Recognition of a bacterial helix-turn-helix domain by an antibody Fv

The target was a bacterial protein containing a cro/C1-type helix-turn-helix domain, a small fold commonly associated with DNA binding. The site lay mainly along its first helix and the following loop, bordered by helical residues from further down the chain.

Target sequence: MNKNMRQLRLDRGHTQQSLAEKVGVAKPTIHLIEVGKYNPSLKVMKKICNELNATLEHLFGDESYIED

Starting Fv: VH: EVQLVESGGGLVQPGGSLRLSCAASGFTISDDSMHWVRQAPGKGLEWVAYIRLYFGITDYADSVKGRFTISADTSKNTAYLQMNSLRAEDTAVYYCARLDYGYENDDDILVFYWGQGTLVTVSS VL: DIQMTQSPSSLSASVGDRVTITCRASQDINKFLAWYQQKPGKAPKLLIYSASNLESGVPSRFSGSGSGTDFTLTISSLQPEDFATYYCQQLKKTPYTFGQGTKVEIK

Structure prediction before any mutation:
Amino acid sequence: MNKNMRQLRLDRGHTQQSLAEKVGVAKPTIHLIEVGKYNPSLKVMKKICNELNATLEHLFGDESYIED
Amino acid sequence: EVQLVESGGGLVQPGGSLRLSCAASGFTISDDSMHWVRQAPGKGLEWVAYIRLYFGITDYADSVKGRFTISADTSKNTAYLQMNSLRAEDTAVYYCARLDYGYENDDDILVFYWGQGTLVTVSS
Amino acid sequence: DIQMTQSPSSLSASVGDRVTITCRASQDINKFLAWYQQKPGKAPKLLIYSASNLESGVPSRFSGSGSGTDFTLTISSLQPEDFATYYCQQLKKTPYTFGQGTKVEIK
């Protein structure tokens, strides 16, 4: 689970659908990234970071995948 | 069993400084976001600031930008609000709050848990 | 920022009355809305989360409804302990703004 991506997405007022639209991917892709079942390309990672106003380290650093 | 205990309020002169503390128990502050909300006497609630400590992300209401700084100490499980250049309009009860990011029935759930508040009075 | 507008600002009611308070958001907040009760000298107490979900330990006479921009808190039969100020809060995005409050007074 990318807990930090999910929480920041919510802090920025995005649903999975609205973030997917802004980034140019399908909604299931955002869901799979957040649950840790899909590793996005660097291009997709950068688009997510730009939309959420965060760094690659914040969202896609090793600590961002903290297990429950 | 989440508990938030604010402290550090008091009387301060305009232009002065004060640091509020929010001691947390029942969760780890680095795992969630911590918020400050204030209420001037006889007035409504105003969101002030938040911190997502793990990544150092902060944000502030326009009314306090440049004067207030939110921070935290993970070793003490405590959040802080440093208030500088205080004005009479900053007089309020200051609440700290934890935002819980839950799930119910595949829906995102957001819930605030509140402390009891600490009074800050800015007066000559 | 998302502005939250509560209506009415105050109301007078008797024990046993049905009370309705409304909250309107300046933009779509989905169901990310909370209702709070506040008594003098106390922190806000959560009543309703996600627009319609009753918080544990809150009496069933409280209910919430709505989604999008228009939300309602209903007290089906007002009790003496329900005289307080009520606030809505949007939790869609930061800053997590509040309505201006509704004071419920004894008639």

Binder residues are labelled heavy or light and numbered sequentially along each chain, not by an antibody convention; unlabelled residues belong to the target. All structures and effects on binding are a model's computed estimates, and none was measured. The starting Fv, which could not be placed reliably on the target, served as the first lead.

The first candidate combined heavy Phe55→Gln + heavy Asp108→Gln + light Tyr96→Arg, in CDR-H2, CDR-H3 and CDR-L3. None of the old residues had an assignable contact. The variant was predicted to bind more weakly than the current lead and was dropped. Its placement was also uncertain, so no single mutation could be blamed.

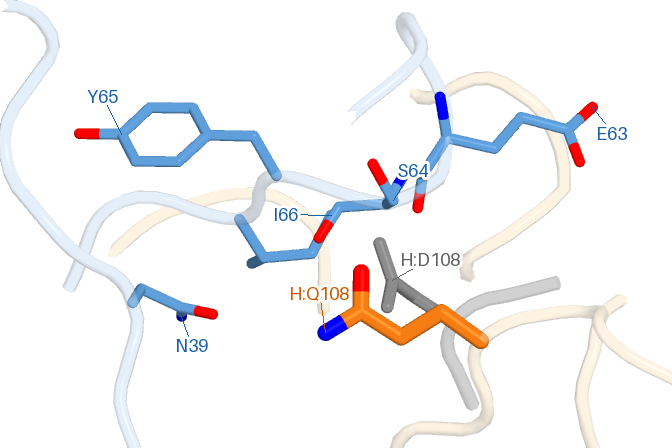
Heavy Asp108→Gln near Asn39 and Glu63 to Ile66, with the old binder overlaid on the new pose; the old side chain is gray, the new one orange and the target's residues blue. Here and below, any dashes link polar atoms that lie close in one sampled model; the text follows the consensus of the predictions, so the two can differ.

Heavy Tyr101→Asn replaced an aromatic CDR-H3 residue, its partners unknown, with a small amide. Introduced into this binder, it was a predicted setback and was discarded. No dependable pose emerged to explain why.

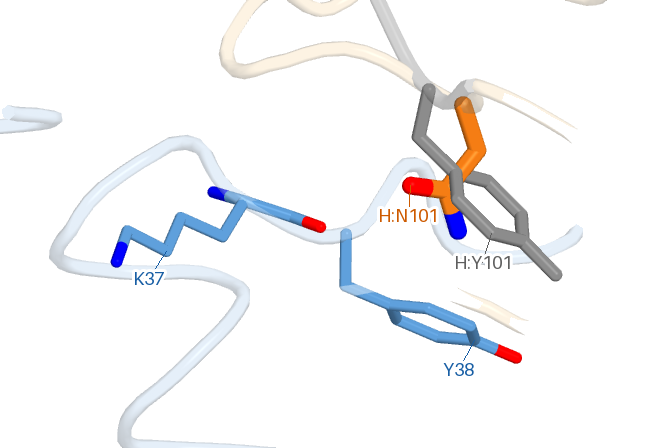
Heavy Tyr101→Asn near Lys37 and Tyr38, with the old binder overlaid on the new pose.

Heavy Arg52→Gly removed a long, positive side chain from CDR-H2, again with no established partner. The mutation appeared detrimental to modelled binding, and the current lead stood. Glycine may have loosened the loop, but the complex was too poorly defined to tell.

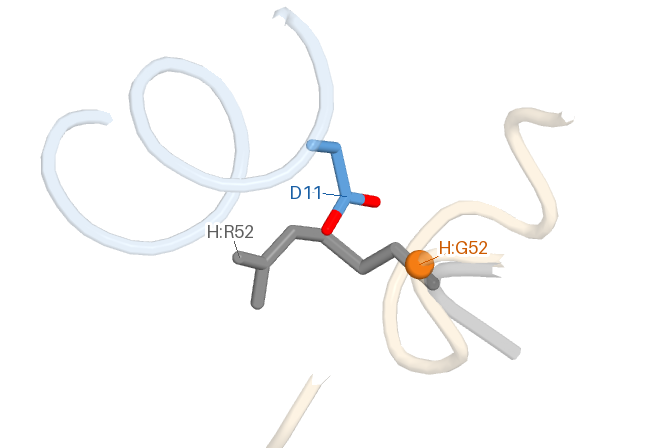
Heavy Arg52→Gly near Asp11, with the old binder overlaid on the new pose.

Light Tyr96→Arg was next tried alone, at a position still without known contacts. Owing to this mutation, the predicted complex strengthened, and the candidate became the current lead. A definite pose appeared, with light Arg96 in a salt bridge to Asp11 on the first helix. Pairing with that carboxylate probably anchored the Fv, a benefit the heavy mutations in the first candidate had apparently outweighed.

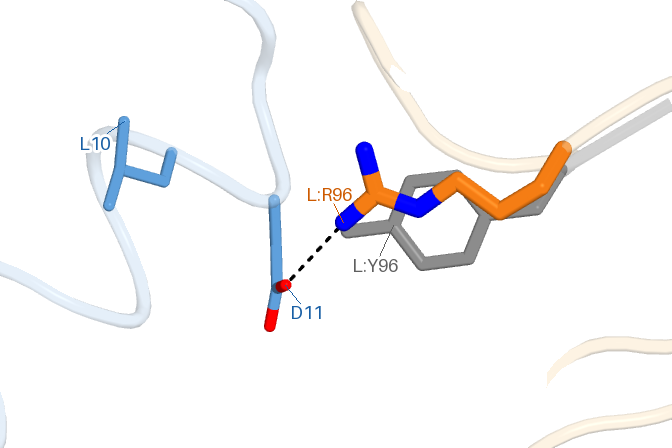
Light Tyr96→Arg beside Leu10 and Asp11.

Heavy Asp108→Val altered a CDR-H3 residue that formed salt bridges with Arg6 and Arg9 and rested against Leu10. The variant was expected to bind far more weakly than the current lead and was rejected. The pose became unreliable again. Valine cannot pair with arginine, which suggested that this basic patch needed an acidic partner.

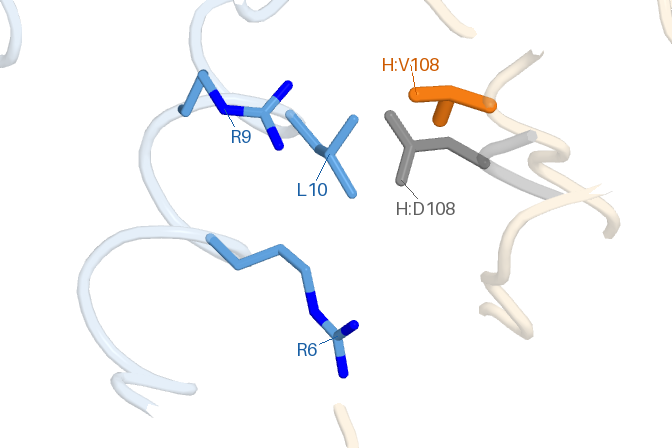
Heavy Asp108→Val with Arg6, Arg9 and Leu10.

The next candidate carried heavy Asp31→Asn + heavy Arg52→Asn + heavy Tyr103→Glu. Heavy Asp31, in CDR-H1, hydrogen-bonded to Gln7 through its backbone; heavy Arg52 lay against Gln7, bonded to it and paired with Asp11; heavy Tyr103 leaned on Arg6. The set was roughly neutral for predicted binding and was not kept. Both asparagines preserved the bonds to Gln7, but the heavy-chain salt bridge to Asp11 disappeared and heavy Glu103 only grazed Arg6. Heavy Gly102 lost a backbone bond to Arg6, while heavy Glu104 reached Met1. These changes either offset one another or mattered little.

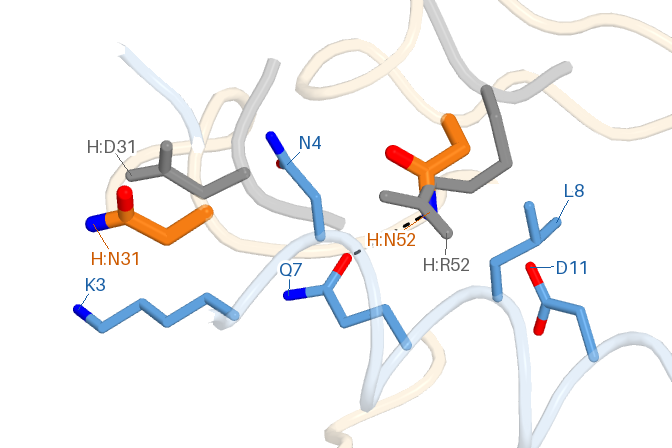
Heavy Arg52→Asn and heavy Asp31→Asn with Lys3, Asn4, Gln7, Leu8 and Asp11.

Heavy Asp31→Asn was then tested singly, at the residue whose main chain bonded to Gln7. It appeared inconsequential for computed binding, and the current lead remained. The bond survived and the asparagine also touched Ile66. A backbone interaction can plausibly tolerate many side chains.

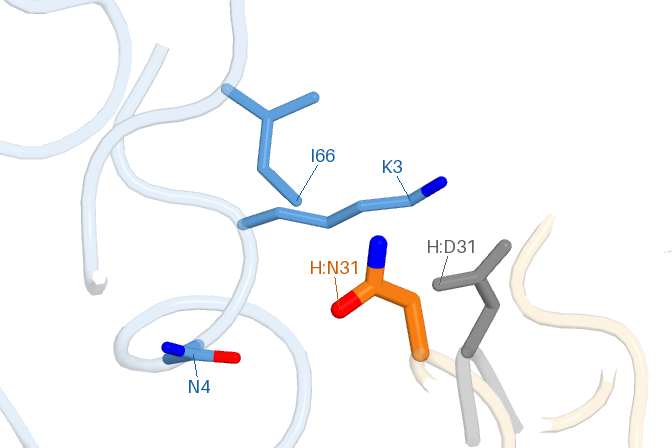
Heavy Asp31→Asn with Lys3, Asn4 and Ile66.

Heavy Asp31→Glu + light Glu55→Gln + light Thr94→Val revisited that position, together with a CDR-L2 residue lacking any lasting contact and a CDR-L3 threonine joined to Asp11 backbone to backbone. The modelled complex strengthened, and all three mutations were carried forward. The backbone bonds persisted, light Gln55 stayed clear of the target, and light Val94 now nestled against Asp11. That closer fit may have helped, although it was not isolated.

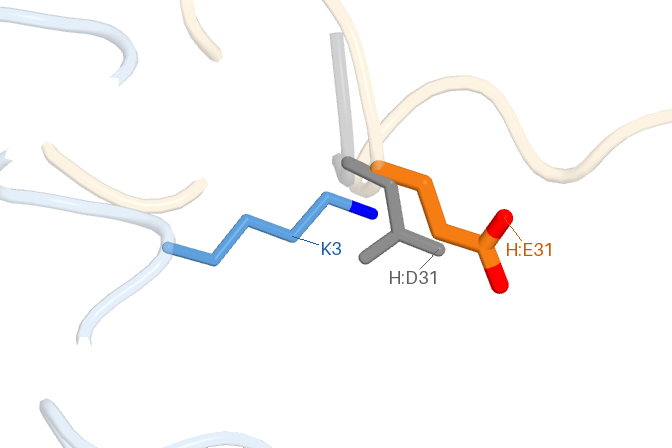
Heavy Asp31→Glu beside Lys3.

Heavy Glu31→Ser + heavy Arg52→Asn + heavy Val111→Thr followed. Heavy Glu31 held the backbone bond to Gln7, heavy Arg52 engaged Asn4, Gln7 and Asp11, and heavy Val111 in CDR-H3 had no regular partner. The variant was predicted to bind more strongly and became the current lead. Heavy Ser31 and heavy Asn52 both bonded to Gln7, the salt bridge from heavy position 52 was lost, and heavy Thr111 remained off the interface. Meanwhile heavy Tyr54 settled against His58, bonding to its backbone, and heavy Phe55 met Leu8. Smaller neighbours perhaps let these rings approach, though heavy Arg52→Asn had brought no net gain in its earlier combination.

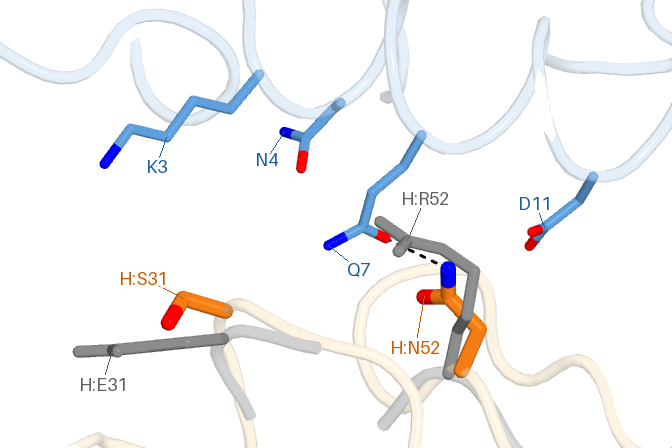
Heavy Arg52→Asn and heavy Glu31→Ser with Lys3, Asn4, Gln7 and Asp11.

Another candidate joined heavy Asn52→His + light Val94→Thr + light Arg96→Tyr. Heavy Asn52 bonded to Gln7, light Val94 adjoined Asp11, and light Arg96 paired with Asp11 while bonding to the Leu10 backbone. The combination was a large predicted setback and was abandoned. No trustworthy pose remained. Losing the arginine was the likeliest cause, given its earlier effect alone, but the other mutations may have contributed.

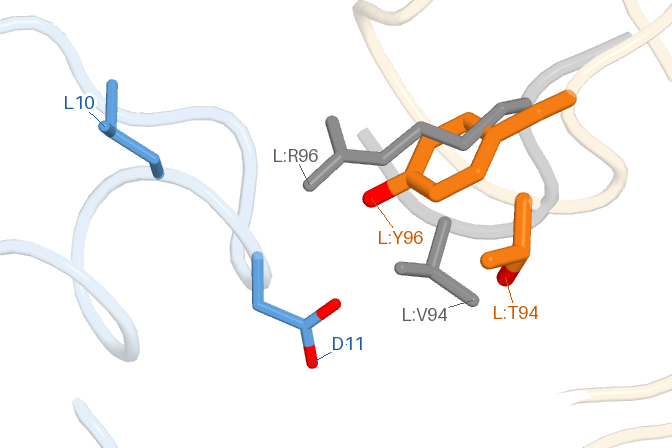
Light Arg96→Tyr and light Val94→Thr with Leu10 and Asp11.

Heavy Tyr54→Ser + heavy Asn105→Asp + light Arg96→Ile changed the ring lying against Asn4 and His58, a CDR-H3 residue whose backbone bonded to Arg6, and the partner of Asp11. Together they appeared severely detrimental to modelled binding and were not retained. Heavy Ser54 merely brushed Asn4 and Gln7, and neither heavy Asp105 nor light Ile96 kept a consistent contact. Heavy Asn52 and heavy Tyr103 also released Gln7. Giving up both aromatic packing and the salt bridge probably cost more than a new backbone bond from heavy Ser31 to Lys3 could repay.

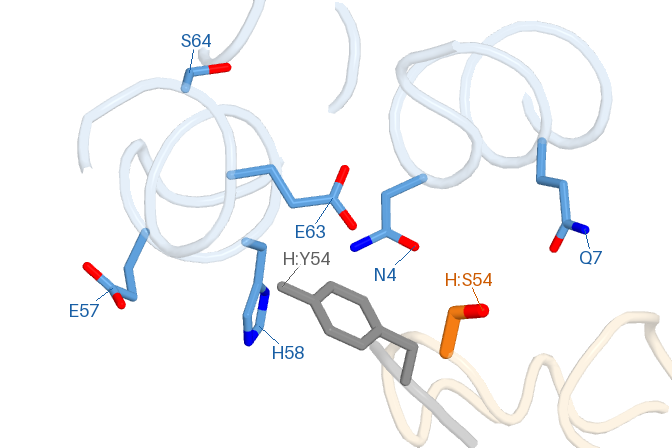
Heavy Tyr54→Ser with Asn4, Gln7, Glu57, His58, Glu63 and Ser64.

Heavy Tyr101→Thr shortened a residue that spanned Gln7, Leu10 and Asp11, hydrogen-bonding to Asp11 and, through its backbone, to Arg6. The predicted complex stayed about as stable as before, and the current lead was kept. Threonine bonded to Arg6 and still touched Leu10, while heavy Ser31 and heavy Asn52 lost their bonds to Gln7. New bonds from heavy Tyr103 to Arg6 and Glu34, and contact between heavy Phe55 and Ala54, may have compensated.

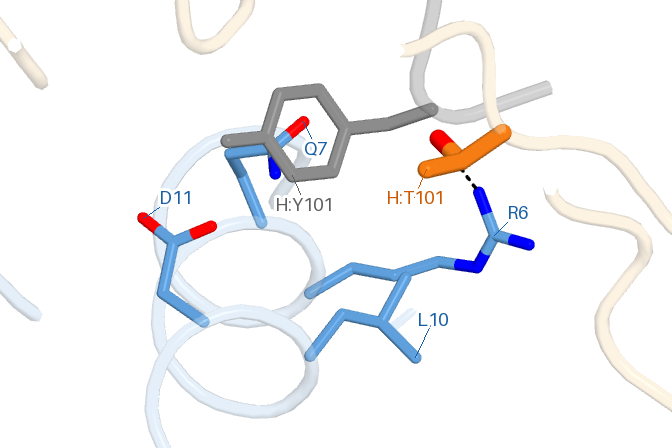
Heavy Tyr101→Thr with Arg6, Gln7, Leu10 and Asp11.

Heavy Asp32→Ser removed a charge from a CDR-H1 residue that only skimmed Gln7. The variant was expected to bind more strongly than the current lead and replaced it. Serine made equally little contact. Heavy Tyr103 moved from Lys3 and Gln7 to lie against His31 and bond to it, and heavy Asn52 let go of Gln7. The gain was presumably indirect, perhaps from removing an unpaired carboxylate at the interface edge.

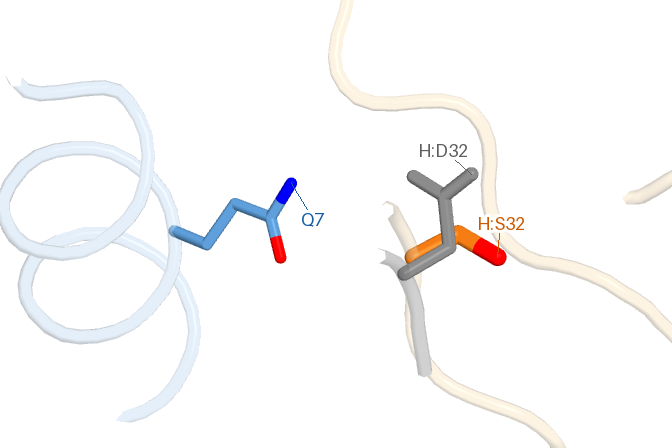
Heavy Asp32→Ser beside Gln7.

Heavy Ser30→Gly + heavy Phe112→Leu + light Val94→Thr altered two residues without persistent contacts, in CDR-H1 and CDR-H3, and the valine that adjoined and backbone-bonded to Asp11. The set improved predicted binding and was adopted. None of the new residues touched the target consistently. Instead, heavy Tyr103 left Arg6 and His31, and heavy Asp106 gained a salt bridge to Arg6 and a backbone bond to Arg9. A rearranged CDR-H3 may explain the gain, and the light Val94 contacts were evidently dispensable here.

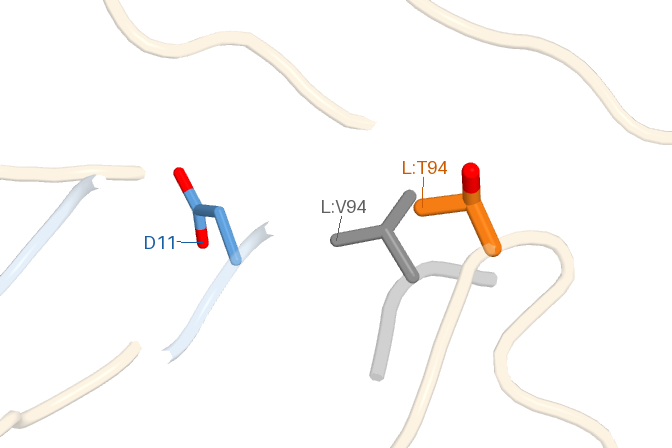
Light Val94→Thr beside Asp11.

Heavy Tyr101→Ile put a purely hydrophobic side chain in place of the ring that covered Gln7, Leu10 and Asp11 and bonded to Asp11. It appeared highly detrimental to computed binding and was rejected. The pose shifted, leaving isoleucine against Arg6 and Leu10. Heavy Asp106 lost Arg6 and heavy Ser31 lost Gln7, although heavy Asp108 paired with Arg9. Since threonine had been tolerated and asparagine had not, albeit in earlier leads, a hydroxyl may matter more here than bulk or polarity alone.

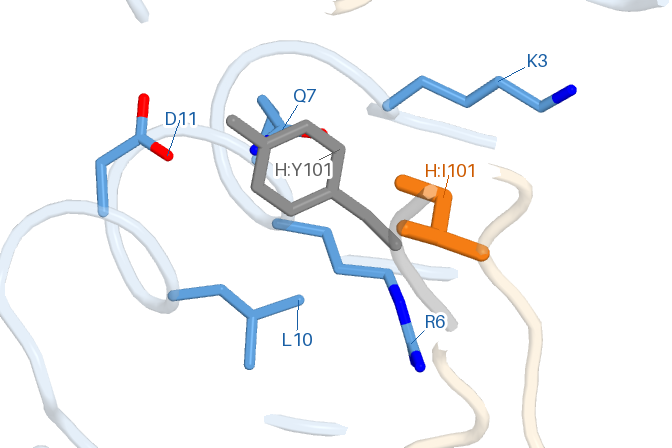
Heavy Tyr101→Ile with Lys3, Arg6, Gln7, Leu10 and Asp11.

A further candidate carried heavy Tyr50→His + heavy Asp107→Gln + light Lys92→His. Heavy Tyr50, in CDR-H2, touched and bonded to Asp11. Heavy Asp107, in CDR-H3, paired with Arg9, lay against Thr15 and bonded to the Gln16 backbone. Light Lys92, in CDR-L3, only brushed Leu10 to Gly13. The predicted complex weakened sharply and lost its defined pose, so the current lead stood. Disrupting the partners of Arg9 and Asp11 was a plausible cause, but their shares could not be separated.

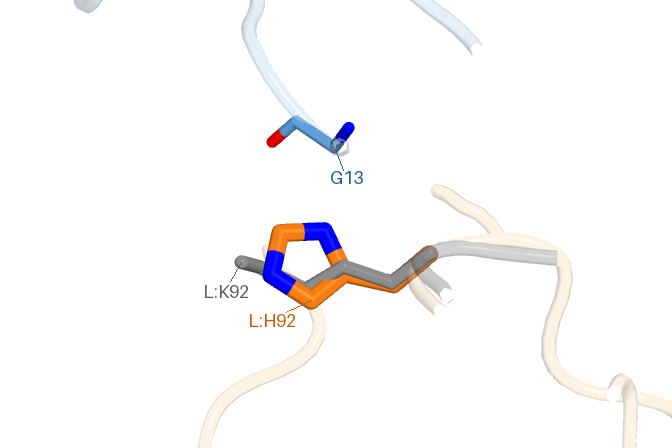
Light Lys92→His near Gly13.

The best design overall was thus the lead formed by heavy Ser30→Gly + heavy Phe112→Leu + light Val94→Thr. It also carried heavy Ser31, Ser32, Asn52 and Thr111 and light Gln55 and Arg96, with light position 94 back at its original threonine. It was predicted to bind far better than the start, through a confidently modelled interface.

Final Fv: VH: EVQLVESGGGLVQPGGSLRLSCAASGFTIGSSSMHWVRQAPGKGLEWVAYINLYFGITDYADSVKGRFTISADTSKNTAYLQMNSLRAEDTAVYYCARLDYGYENDDDILTLYWGQGTLVTVSS VL: DIQMTQSPSSLSASVGDRVTITCRASQDINKFLAWYQQKPGKAPKLLIYSASNLQSGVPSRFSGSGSGTDFTLTISSLQPEDFATYYCQQLKKTPRTFGQGTKVEIK

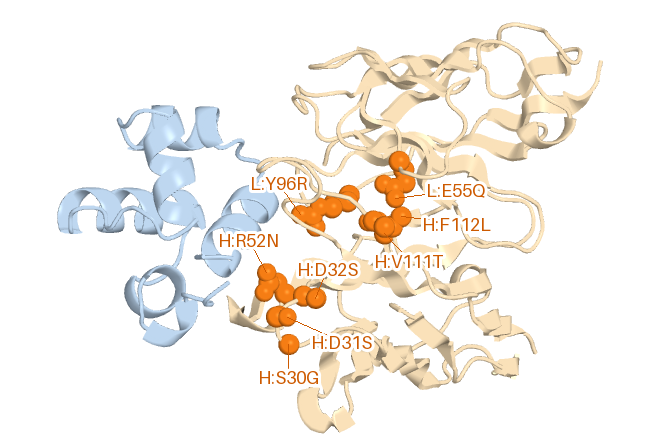
The whole final complex, with the target pale blue, the binder pale orange and side chains that differ from the start as orange spheres.

For this target, the predictions favor complementary charges along the first helix. Asp11 is best met by arginine at light position 96, supported by hydrogen bonds from heavy Tyr50, Asn52 and Tyr101. Arg6 and Arg9 call for carboxylates in CDR-H3, finally supplied by heavy Asp106 and Asp107, which also bond to Gln16. Hydrophobic groups surround these pairs: heavy Tyr101, heavy Ile109 and light Phe32 cover Leu10, while heavy Tyr54 and Phe55 together cover Asn4, Leu8, His58 and Leu59.

In CDR-H1, the predictions favor serine over aspartate at heavy position 32 and allow various side chains at heavy position 31, whose backbone holds Gln7. They argue against replacing light Arg96, neutralizing the CDR-H3 aspartates that face the arginines, or putting isoleucine at heavy position 101. On weaker evidence from combined mutations, they also discourage changing the aromatic residues of CDR-H2.